Side-chain replacements in a minibinder against a Nostocales WD40 repeat protein

The target was a WD40 repeat domain-containing protein from Nostocales.

Target sequence: TIASASYDKTVKLWNRKGQLLQTLQGHSDSVWGVAFSPDGQTIASASYDKTVKLWNRKGQLLQTLQGHSDSVNSVAFSPDGQTIVSASSDNTVKLWNRKGQLLQTLQGHSSSVNSVAFSPDGQTIASASSDNTVKLWNRNGQLLQALKGHSSSVLGVAFSPDGQTIVSASSDKTVKLWNLNFDVNDLMIKGCAWMRDYLQNNPNVSQNDRHLCDDIGTRR

Starting binder sequence: MTEEERRERERRRERYYRRAARLAVARLVARGDGAPEEVEAEFVAMLELVDANIDRLEPGDNPFPAQ

The two are predicted to dock like this:
């Protein structure tokens, strides 16, 4: 089953043979984003009417997620299907549960948020904005990182399947890859694999510094 | 062209630009080879198609070639 966002205020569900199965009516303005839950049983739709709507496959409306103060541009499910993330022209990303309750608002972008994605492990959210940045957040609403380099609105963002790379596309006519391997602990593991001989054997290293790597990289 | 017509045209263009960007990031992720240059060229071509057809596009139109 394939879902398409229709800019005539509906979402249409199709089978693989191109036959229309359902039309999801209820939005009062254009639908800009659509996502299936991981189990394929729930559809989320994001609309210029400032709402996200959740539907079952029979076309029944399950929930309306109200709280954004401007167009909703993008929507995604977490990998476990229990959290919905939405990106809006109100400069925020919002996290919701399946019952329609707002869990978090991610504030920090200075212009419209155009696209949003969950990492494969469900612990990180990426957001792309007309402020020319991609931002990474944890589920508690804390900004983890800002990825700067695009010279115009960032319009699309996705994680690689292993979660180690962000892909972004921008009105600056570029598509960029961002390596996320600079977590402090990960940098210490890689650095310690490289620096072990230096730390152990250089006479100019203090005794305390010789042990910087003793417990790094030994976890199973 | 009135100012309101110009703003509406820009809003339509932005909407289709976002669609092109989502397709581009999805294609690069699906390829998995970390070689964005081909995807970037396709992305730029999609943006050019939007610009060339913006006055003919209706809500719900797909300006991009079918695979």
């Amino acid at each position: 089953t394939i879902a398409s966002a229709s800019y005539d205020k509906t979402v249409k569900l199709w089978n693989r043979k191109g036959q229309l199965l359902q039309t999801l009516q209820g939005h009062s303005d254009s639908v800009w984003g659509v996502a299936f839950s991981p189990d394929g049983q729930t559809i989320a739709s994001a609309s210029y009417d400032k709402t996200v709507k959740l539907w079952n496959r029979k076309g029944q409306l399950l929930q309306t997620l109200q709280g954004h103060s401007d167009s909703v541009n993008s929507v995604a499910f977490s990998p476990d299907g229990q959290t919905i993330v939405s990106a809006s022209s109100d400069n925020t990303v919002k996290l919701w549960n399946r019952k329609g309750q707002l869990l978090q608002t991610l504030q920090g972008h200075s212009s419209s948020v155009n696209s949003v994605a969950f990492s494969p492990d469900g612990q990180t959210i990426a957001s792309a904005s007309s402020d020319n940045t991609v931002k990474l957040w944890n589920r508690n609403g804390q900004l983890l990182q800002a990825l700067k380099g695009h010279s115009s609105s960032v319009l699309g963002v996705a994680f690689s399947p292993d979660g180690q790379t962000i892909v972004s596309a921008s009105s600056d006519k570029t598509v960029k890859l961002w390596n996320l391997n600079f977590d402090v602990n990960d940098l210490m593991i890689k650095g310690c694999a490289w620096m072990r001989d230096y730390l152990q054997n250089n006479p100019n290293v203090s005794q305390n510094d010789r042990h910087l790597c003793d417990d790094i990289g030994t976890r199973r | 062209m009135t100012e309101e017509e110009r703003r509406e045209r820009e809003r339509r263009r932005e909407r289709y630009y976002r669609r092109a960007a989502r397709l581009a990031v999805a294609r690069l992720v699906a390829r998995g080879d970390g070689a964005p240059e081909e995807v970037e060229a396709e992305f730029v071509a999609m943006l050019e198609l939007v610009d060339a057809n913006i006055d003919r596009l209706e809500p719900g139109d797909n300006p991009f070639p079918a695979q």

All structures and effects on binding described here were computed, not measured.

Round 1 changed binder Ala30 to Arg, in the first helix, where the alanine had no lasting contact with the target. Swapped into the starting design, the replacement did not alter predicted binding and was dropped. The arginine found no partner either, which probably explains the result, although binder Arg18 gained a hydrogen bond to target Tyr48.

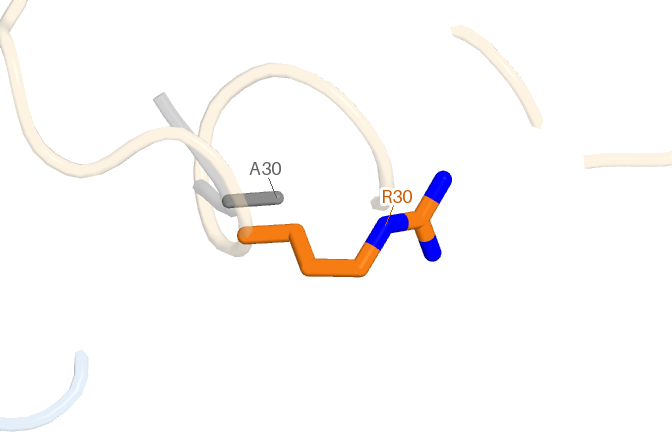
Binder Ala30 to Arg, with the old side chain gray and the new one orange; target residues are blue in close-ups, but none is near enough to appear here. Each close-up shows one of several predicted models, with close polar atoms joined by dashes; the discussion ignores those that don't recur across predictions.

Round 2 combined binder Arg15 to Tyr with Gly34 to Glu. Arg15, in the first helix, lay against target Tyr7 and Trp32, while the loop residue Gly34 grazed target Leu177. The pair was expected to raise affinity, and both entered the running best. Tyr15 kept the aromatic neighbours and hydrogen-bonded to the target backbone at Ala5, Tyr7 and Val31, whereas Glu34 had no stable contact. Binder Arg11 also gained a salt bridge to target Asp29, a hydrogen bond to Ser30 and packing on Trp32. A ring seated in this aromatic patch seems the likelier cause, but neither replacement was tested alone.

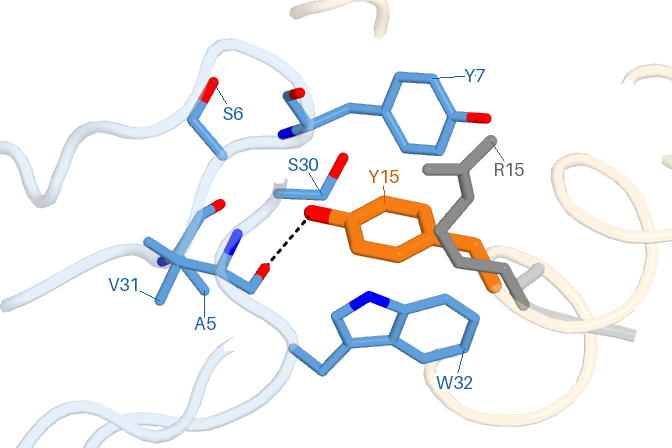
Binder Arg15 to Tyr, beside target Ala5, Tyr7, Val31 and Trp32.

Round 3 changed binder Glu40 to Leu, in the second helix. The glutamate rested on target Thr174 and Val175 and hydrogen-bonded to the Val175 backbone. With leucine in place, predicted binding fell, so Glu40 stayed. Leu40 touched only Thr174, and binder Arg11, Glu14 and Tyr15 lost contacts too. A leucine side chain cannot hydrogen-bond, and losing the hold on this target strand probably contributed.

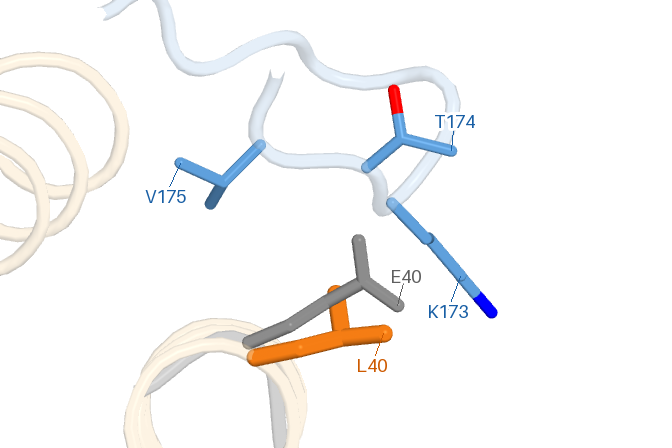
Binder Glu40 to Leu, beside target Lys173, Thr174 and Val175.

Round 4 changed binder Pro36 to Leu, where the second-helix proline sat against target Leu177. In comparison to the running best, this binder showed a gain in predicted affinity, and Leu36 was carried forward. The leucine packed on target Val175 instead, and binder Phe43 gained contact with target Thr174, though binder Tyr15 lost its bond to target Val31. The longer side chain may have settled the helix better along the strand.

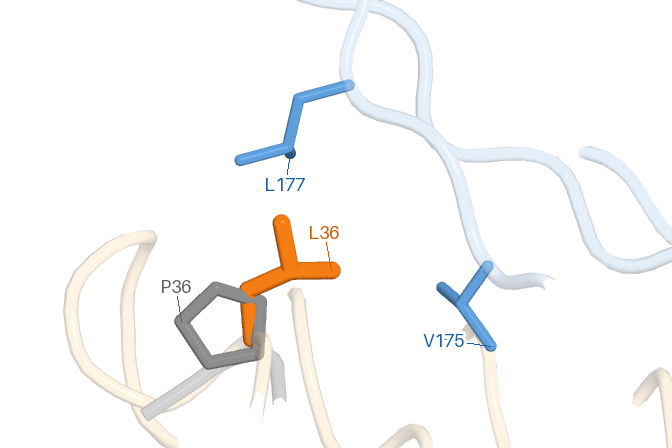
Binder Pro36 to Leu, with target Val175 and Leu177.

Round 5 paired binder Ala21 to Val with Glu40 to Gln. Ala21, in the first helix, touched target Leu155, and Glu40 held target Thr174 and Val175. For modelled binding, the pair was detrimental and was discarded. Val21 additionally reached target Gly156 and Ala169. Gln40 bonded to the backbone of target Lys173 and Val175 but no longer packed on Val175. Meanwhile, binder Arg22 lost its bonds to target Asn73 and Asn114. The bulkier valine may have displaced the first helix, or the charge at position 40 may have mattered; the effects were not separated.

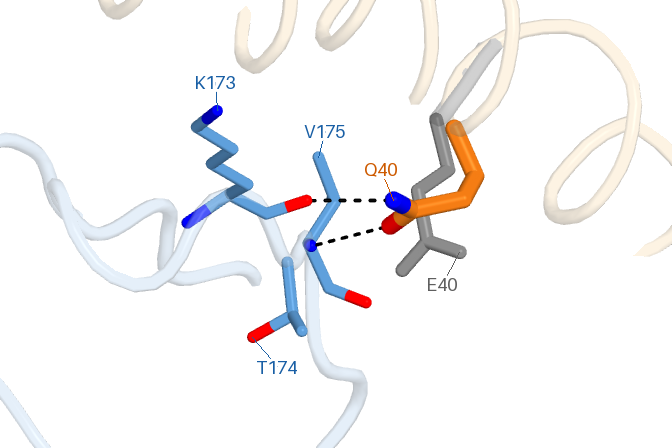
Binder Glu40 to Gln, with target Lys173, Thr174 and Val175.

Round 6 brought binder Val44 to Glu and Pro59 to Tyr. Val44, in the second helix, leaned on target Lys173, and the loop residue Pro59 on target Tyr7 and Asp8. Swapped into the running best, the replacements did not alter computed binding and were not kept. Glu44 still touched Lys173 but formed no salt bridge, and Tyr59 met only Tyr7, so apparently neither added much.

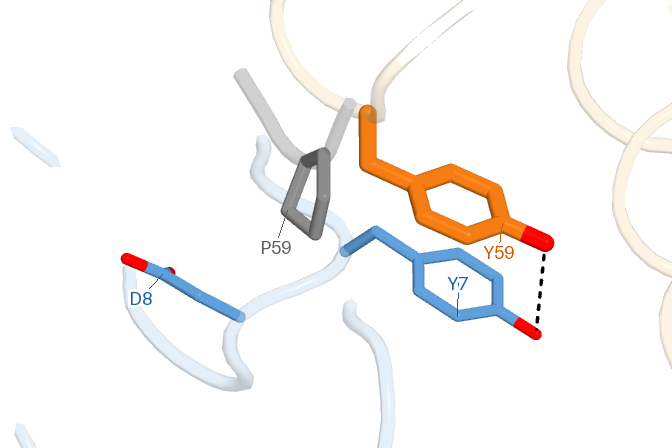
Binder Pro59 to Tyr, near target Tyr7 and Asp8.

Round 7 tried binder Tyr17 to Leu and Leu57 to Trp. Tyr17, in the first helix, packed against target Leu155, while Leu57 lay in a loop with no regular partner. The pair was expected to leave affinity intact and was set aside. Leu17 only brushed Leu155, and Trp57 remained unengaged. Binder Tyr15 gained bonds to the target backbone as Arg18 let go of target Asn73, so gains and losses may have cancelled.

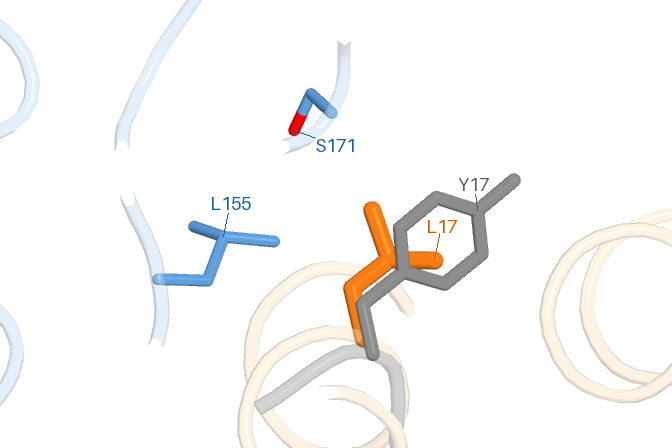
Binder Tyr17 to Leu, near target Leu155 and Ser171.

Round 8 changed binder Leu28 to Val, at a first-helix position touching target Val167 and Leu177. With valine in place, predicted binding stayed level, and Leu28 was retained. The shorter side chain reached only Val167, while binder Arg11 gained a hydrogen bond to target Tyr7. Reaching Leu177 from here appeared dispensable.

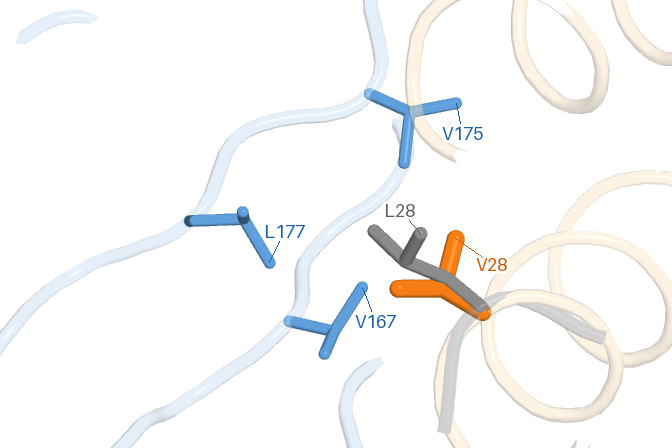
Binder Leu28 to Val, with target Val167, Val175 and Leu177.

Round 9 changed binder Glu40 to Tyr, replacing the residue that lay on target Thr174 and bonded to the Val175 backbone. In comparison to the running best, this binder showed a loss of predicted affinity and was rejected. Tyr40 kept only Thr174, and a new contact between binder Leu47 and target Lys173 did not compensate. As with leucine, giving up the carboxylate and its hold on Val175 was the likely cost.

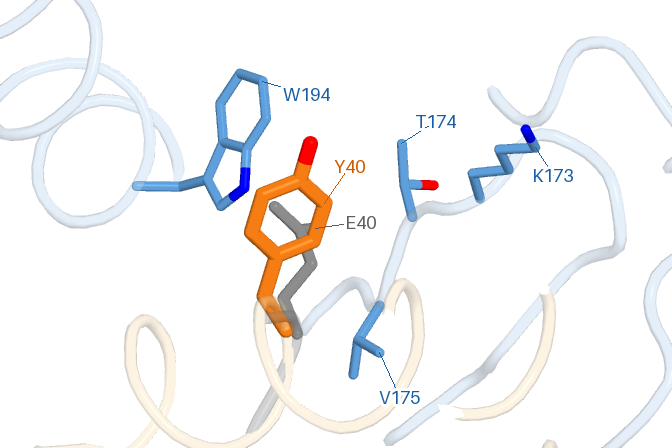
Binder Glu40 to Tyr, with the old binder laid onto the new pose, near target Lys173, Thr174, Val175 and Trp194.

Round 10 combined binder Tyr15 to Trp with Arg18 to Lys in the first helix. Tyr15 bonded to the target Ala5 backbone and lay against Ser6, Tyr7 and Trp32. Arg18 packed on target Trp32, Asn73 and Leu155 and hydrogen-bonded to Asn73 and Asn114. For predicted binding, the pair was neutral and was not adopted. Trp15 covered the same patch, bonding to the target Val31 backbone instead, and Lys18 still bonded to both asparagines. Each probably preserved enough of the original chemistry.

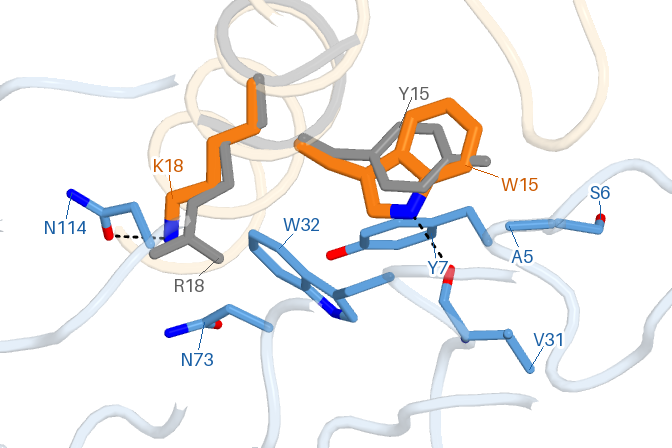
Binder Arg18 to Lys and Tyr15 to Trp, among target Tyr7, Val31, Trp32, Asn73 and Asn114.

Round 11 changed binder Arg12 to Thr, where the first-helix arginine just skimmed target Tyr7. Swapped into the running best, threonine did not alter modelled binding and was left out. It hydrogen-bonded to Tyr7, while binder Pro59 lost touch with target Asp8. Such a bond may gain little over bonding to water.

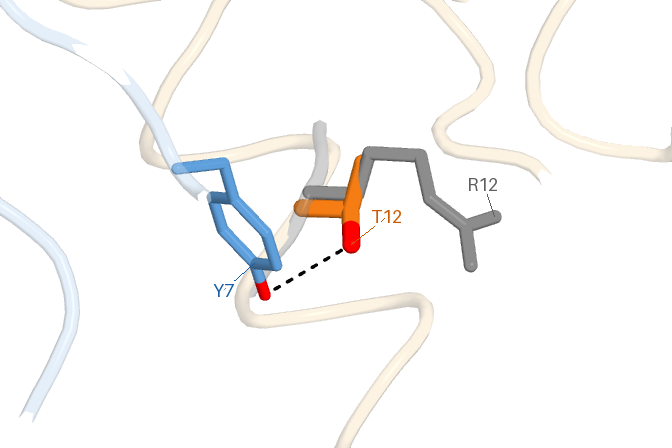
Binder Arg12 to Thr, beside target Tyr7.

Round 12 changed binder Leu36 to Arg, at the position resting on target Val175. The replacement was expected to leave affinity intact, and Leu36 remained. Arg36 packed on target Val175 and Leu177 and bonded to the Val175 backbone. Its long aliphatic stem plausibly stood in for leucine.

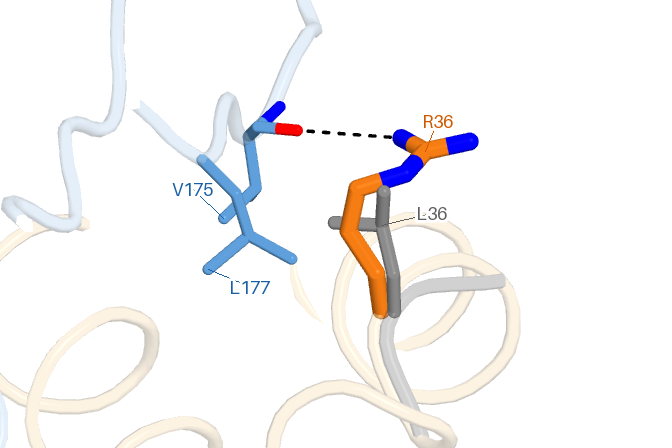
Binder Leu36 to Arg, beside target Val175 and Leu177.

Round 13 paired binder Glu14 to Arg with Tyr17 to Asn. These first-helix residues touched target Trp32 and Leu155, respectively. With both replacements in place, computed binding stayed level, and neither was kept. Arg14 still lay on Trp32, whereas Asn17 scarcely reached Leu155. Neither the charge at position 14 nor the ring at position 17 seemed essential.

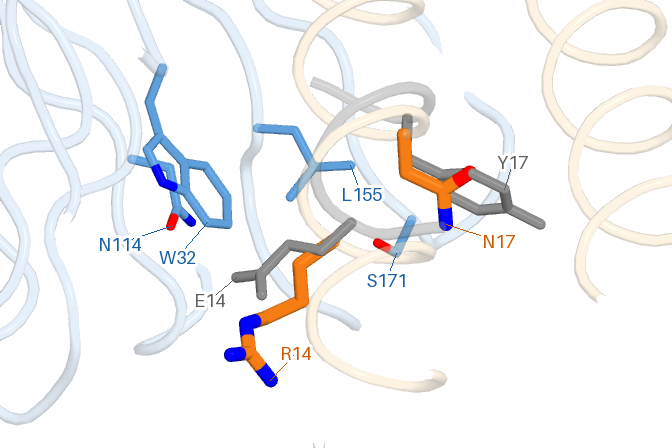
Binder Glu14 to Arg and Tyr17 to Asn, with target Trp32, Asn114, Leu155 and Ser171.

Round 14 changed binder Arg12 to Lys, at the site of glancing contact with target Tyr7. In comparison to the running best, this binder showed no change in predicted affinity, so Arg12 stayed. Lysine made the same faint contact with the same charge, which likely left the interface much as it was.

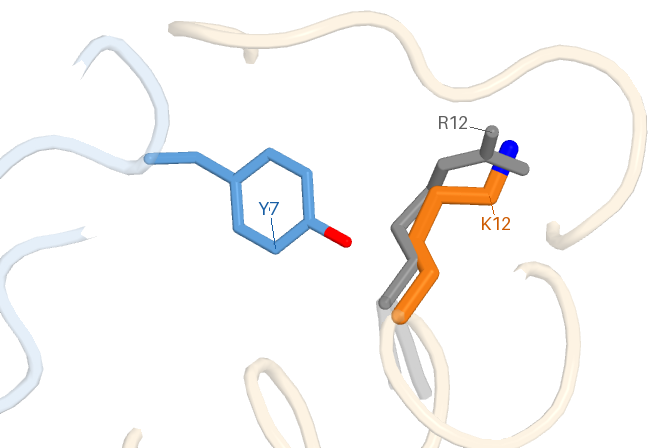
Binder Arg12 to Lys, near target Tyr7.

Round 15 tried binder Arg11 to Met and Val25 to Met, both in the first helix. Arg11 formed a salt bridge with target Asp29, bonded to Ser30 and touched Tyr48. Val25 nestled against target Gly156 through Ala158 and Val167 through Ala169. For predicted binding, the pair was detrimental and was dropped. Met11 packed on target Trp32 and Tyr48 without the polar interactions, and Met25 lost Ala158 and Ala169. Binder Glu14 and Arg18 also came away from target Trp32. The missing salt bridge, a poorer fit of the long methionine against the strands, or both could have been responsible.

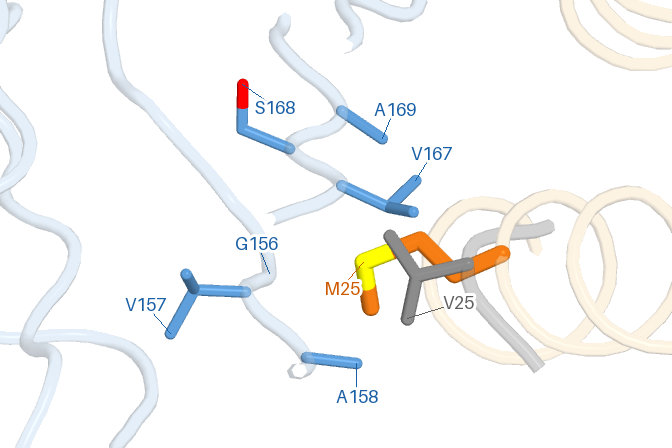
Binder Val25 to Met, with target Gly156 through Ala158 and Val167 through Ala169.

Round 16 changed binder Arg18 to Tyr. The arginine lay against target Trp32 and Leu155 and hydrogen-bonded to Asn73 and Asn114. Swapped into the running best, tyrosine did not alter predicted binding and was not taken up. It packed against the same residues without those bonds, while binder Arg11 and Tyr15 gained hydrogen bonds to target Tyr7 and Val31, respectively. Filling this space may have mattered more than bonding within it.

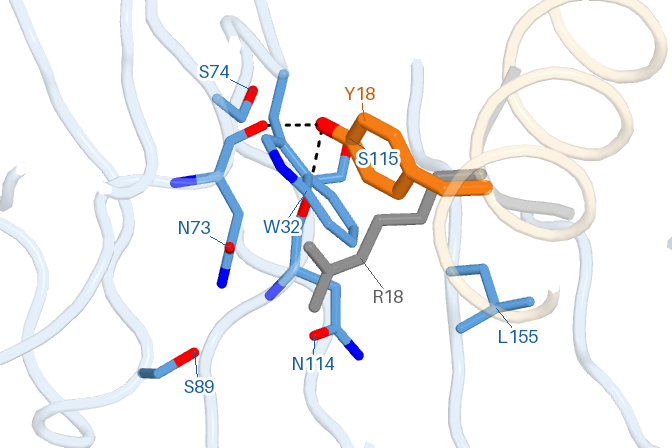
Binder Arg18 to Tyr, among target Trp32, Asn73, Asn114 and Leu155.

Round 17 combined binder Tyr15 to Phe with Arg22 to Gln. Tyr15 lay on target Ser6, Tyr7 and Trp32 and bonded to the Ala5 backbone. Arg22, further along the first helix, bonded to the backbone of target Trp32, Asn73 and Asn114. The pair was expected to leave affinity intact and was not carried forward. Phe15 kept the packing without the bond, suggesting that the ring mattered more than the hydroxyl. Gln22 made no persistent contact, and the contacts did not explain why losing the arginine's bonds cost so little.

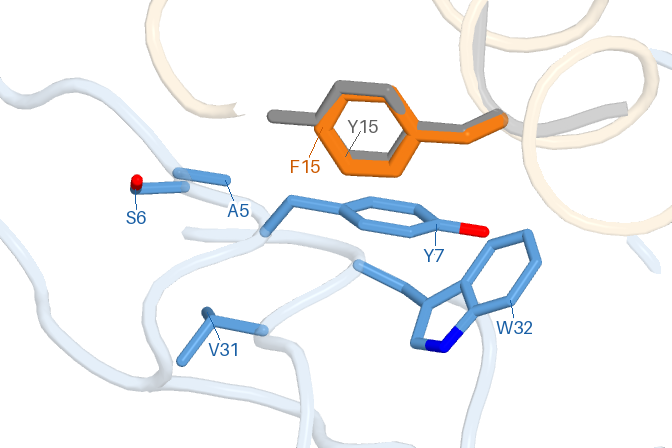
Binder Tyr15 to Phe, beside target Ala5, Ser6, Tyr7 and Trp32.

The best design overall came from round 4 and carried Arg15 to Tyr, Gly34 to Glu and Pro36 to Leu. Its predicted binding was far better than that of the starting design, and its interface was modelled with confidence.

Final binder sequence: MTEEERRERERRREYYYRRAARLAVARLVARGDEALEEVEAEFVAMLELVDANIDRLEPGDNPFPAQ

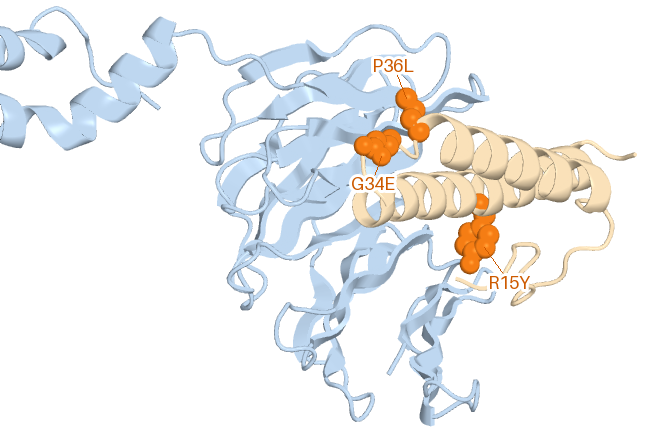
The whole final complex, with the target pale blue, the binder pale orange and the side chains that differ from the start as orange spheres.

Overall, the predictions favored an aromatic ring at binder position 15 against target Tyr7 and Trp32, leucine or arginine over proline at position 36 against target Val175, and glutamate at position 40 to pack on Val175 and bond to its backbone. They also favored keeping binder Arg11 by target Asp29, a small Ala21 by target Leu155 and a compact Val25 against the strands. The evidence for positions 11, 15, 21 and 25 came only from paired replacements, and binder Phe43, which packed broadly around target Ala169 and Val175, was never varied. Binder positions 12, 14, 17, 18, 22, 28, 30, 44, 57 and 59 tolerated the alternatives tried without predicted gain. The changes to avoid, by these predictions, were leucine or tyrosine at position 40, valine at 21 together with glutamine at 40, and methionine at both 11 and 25.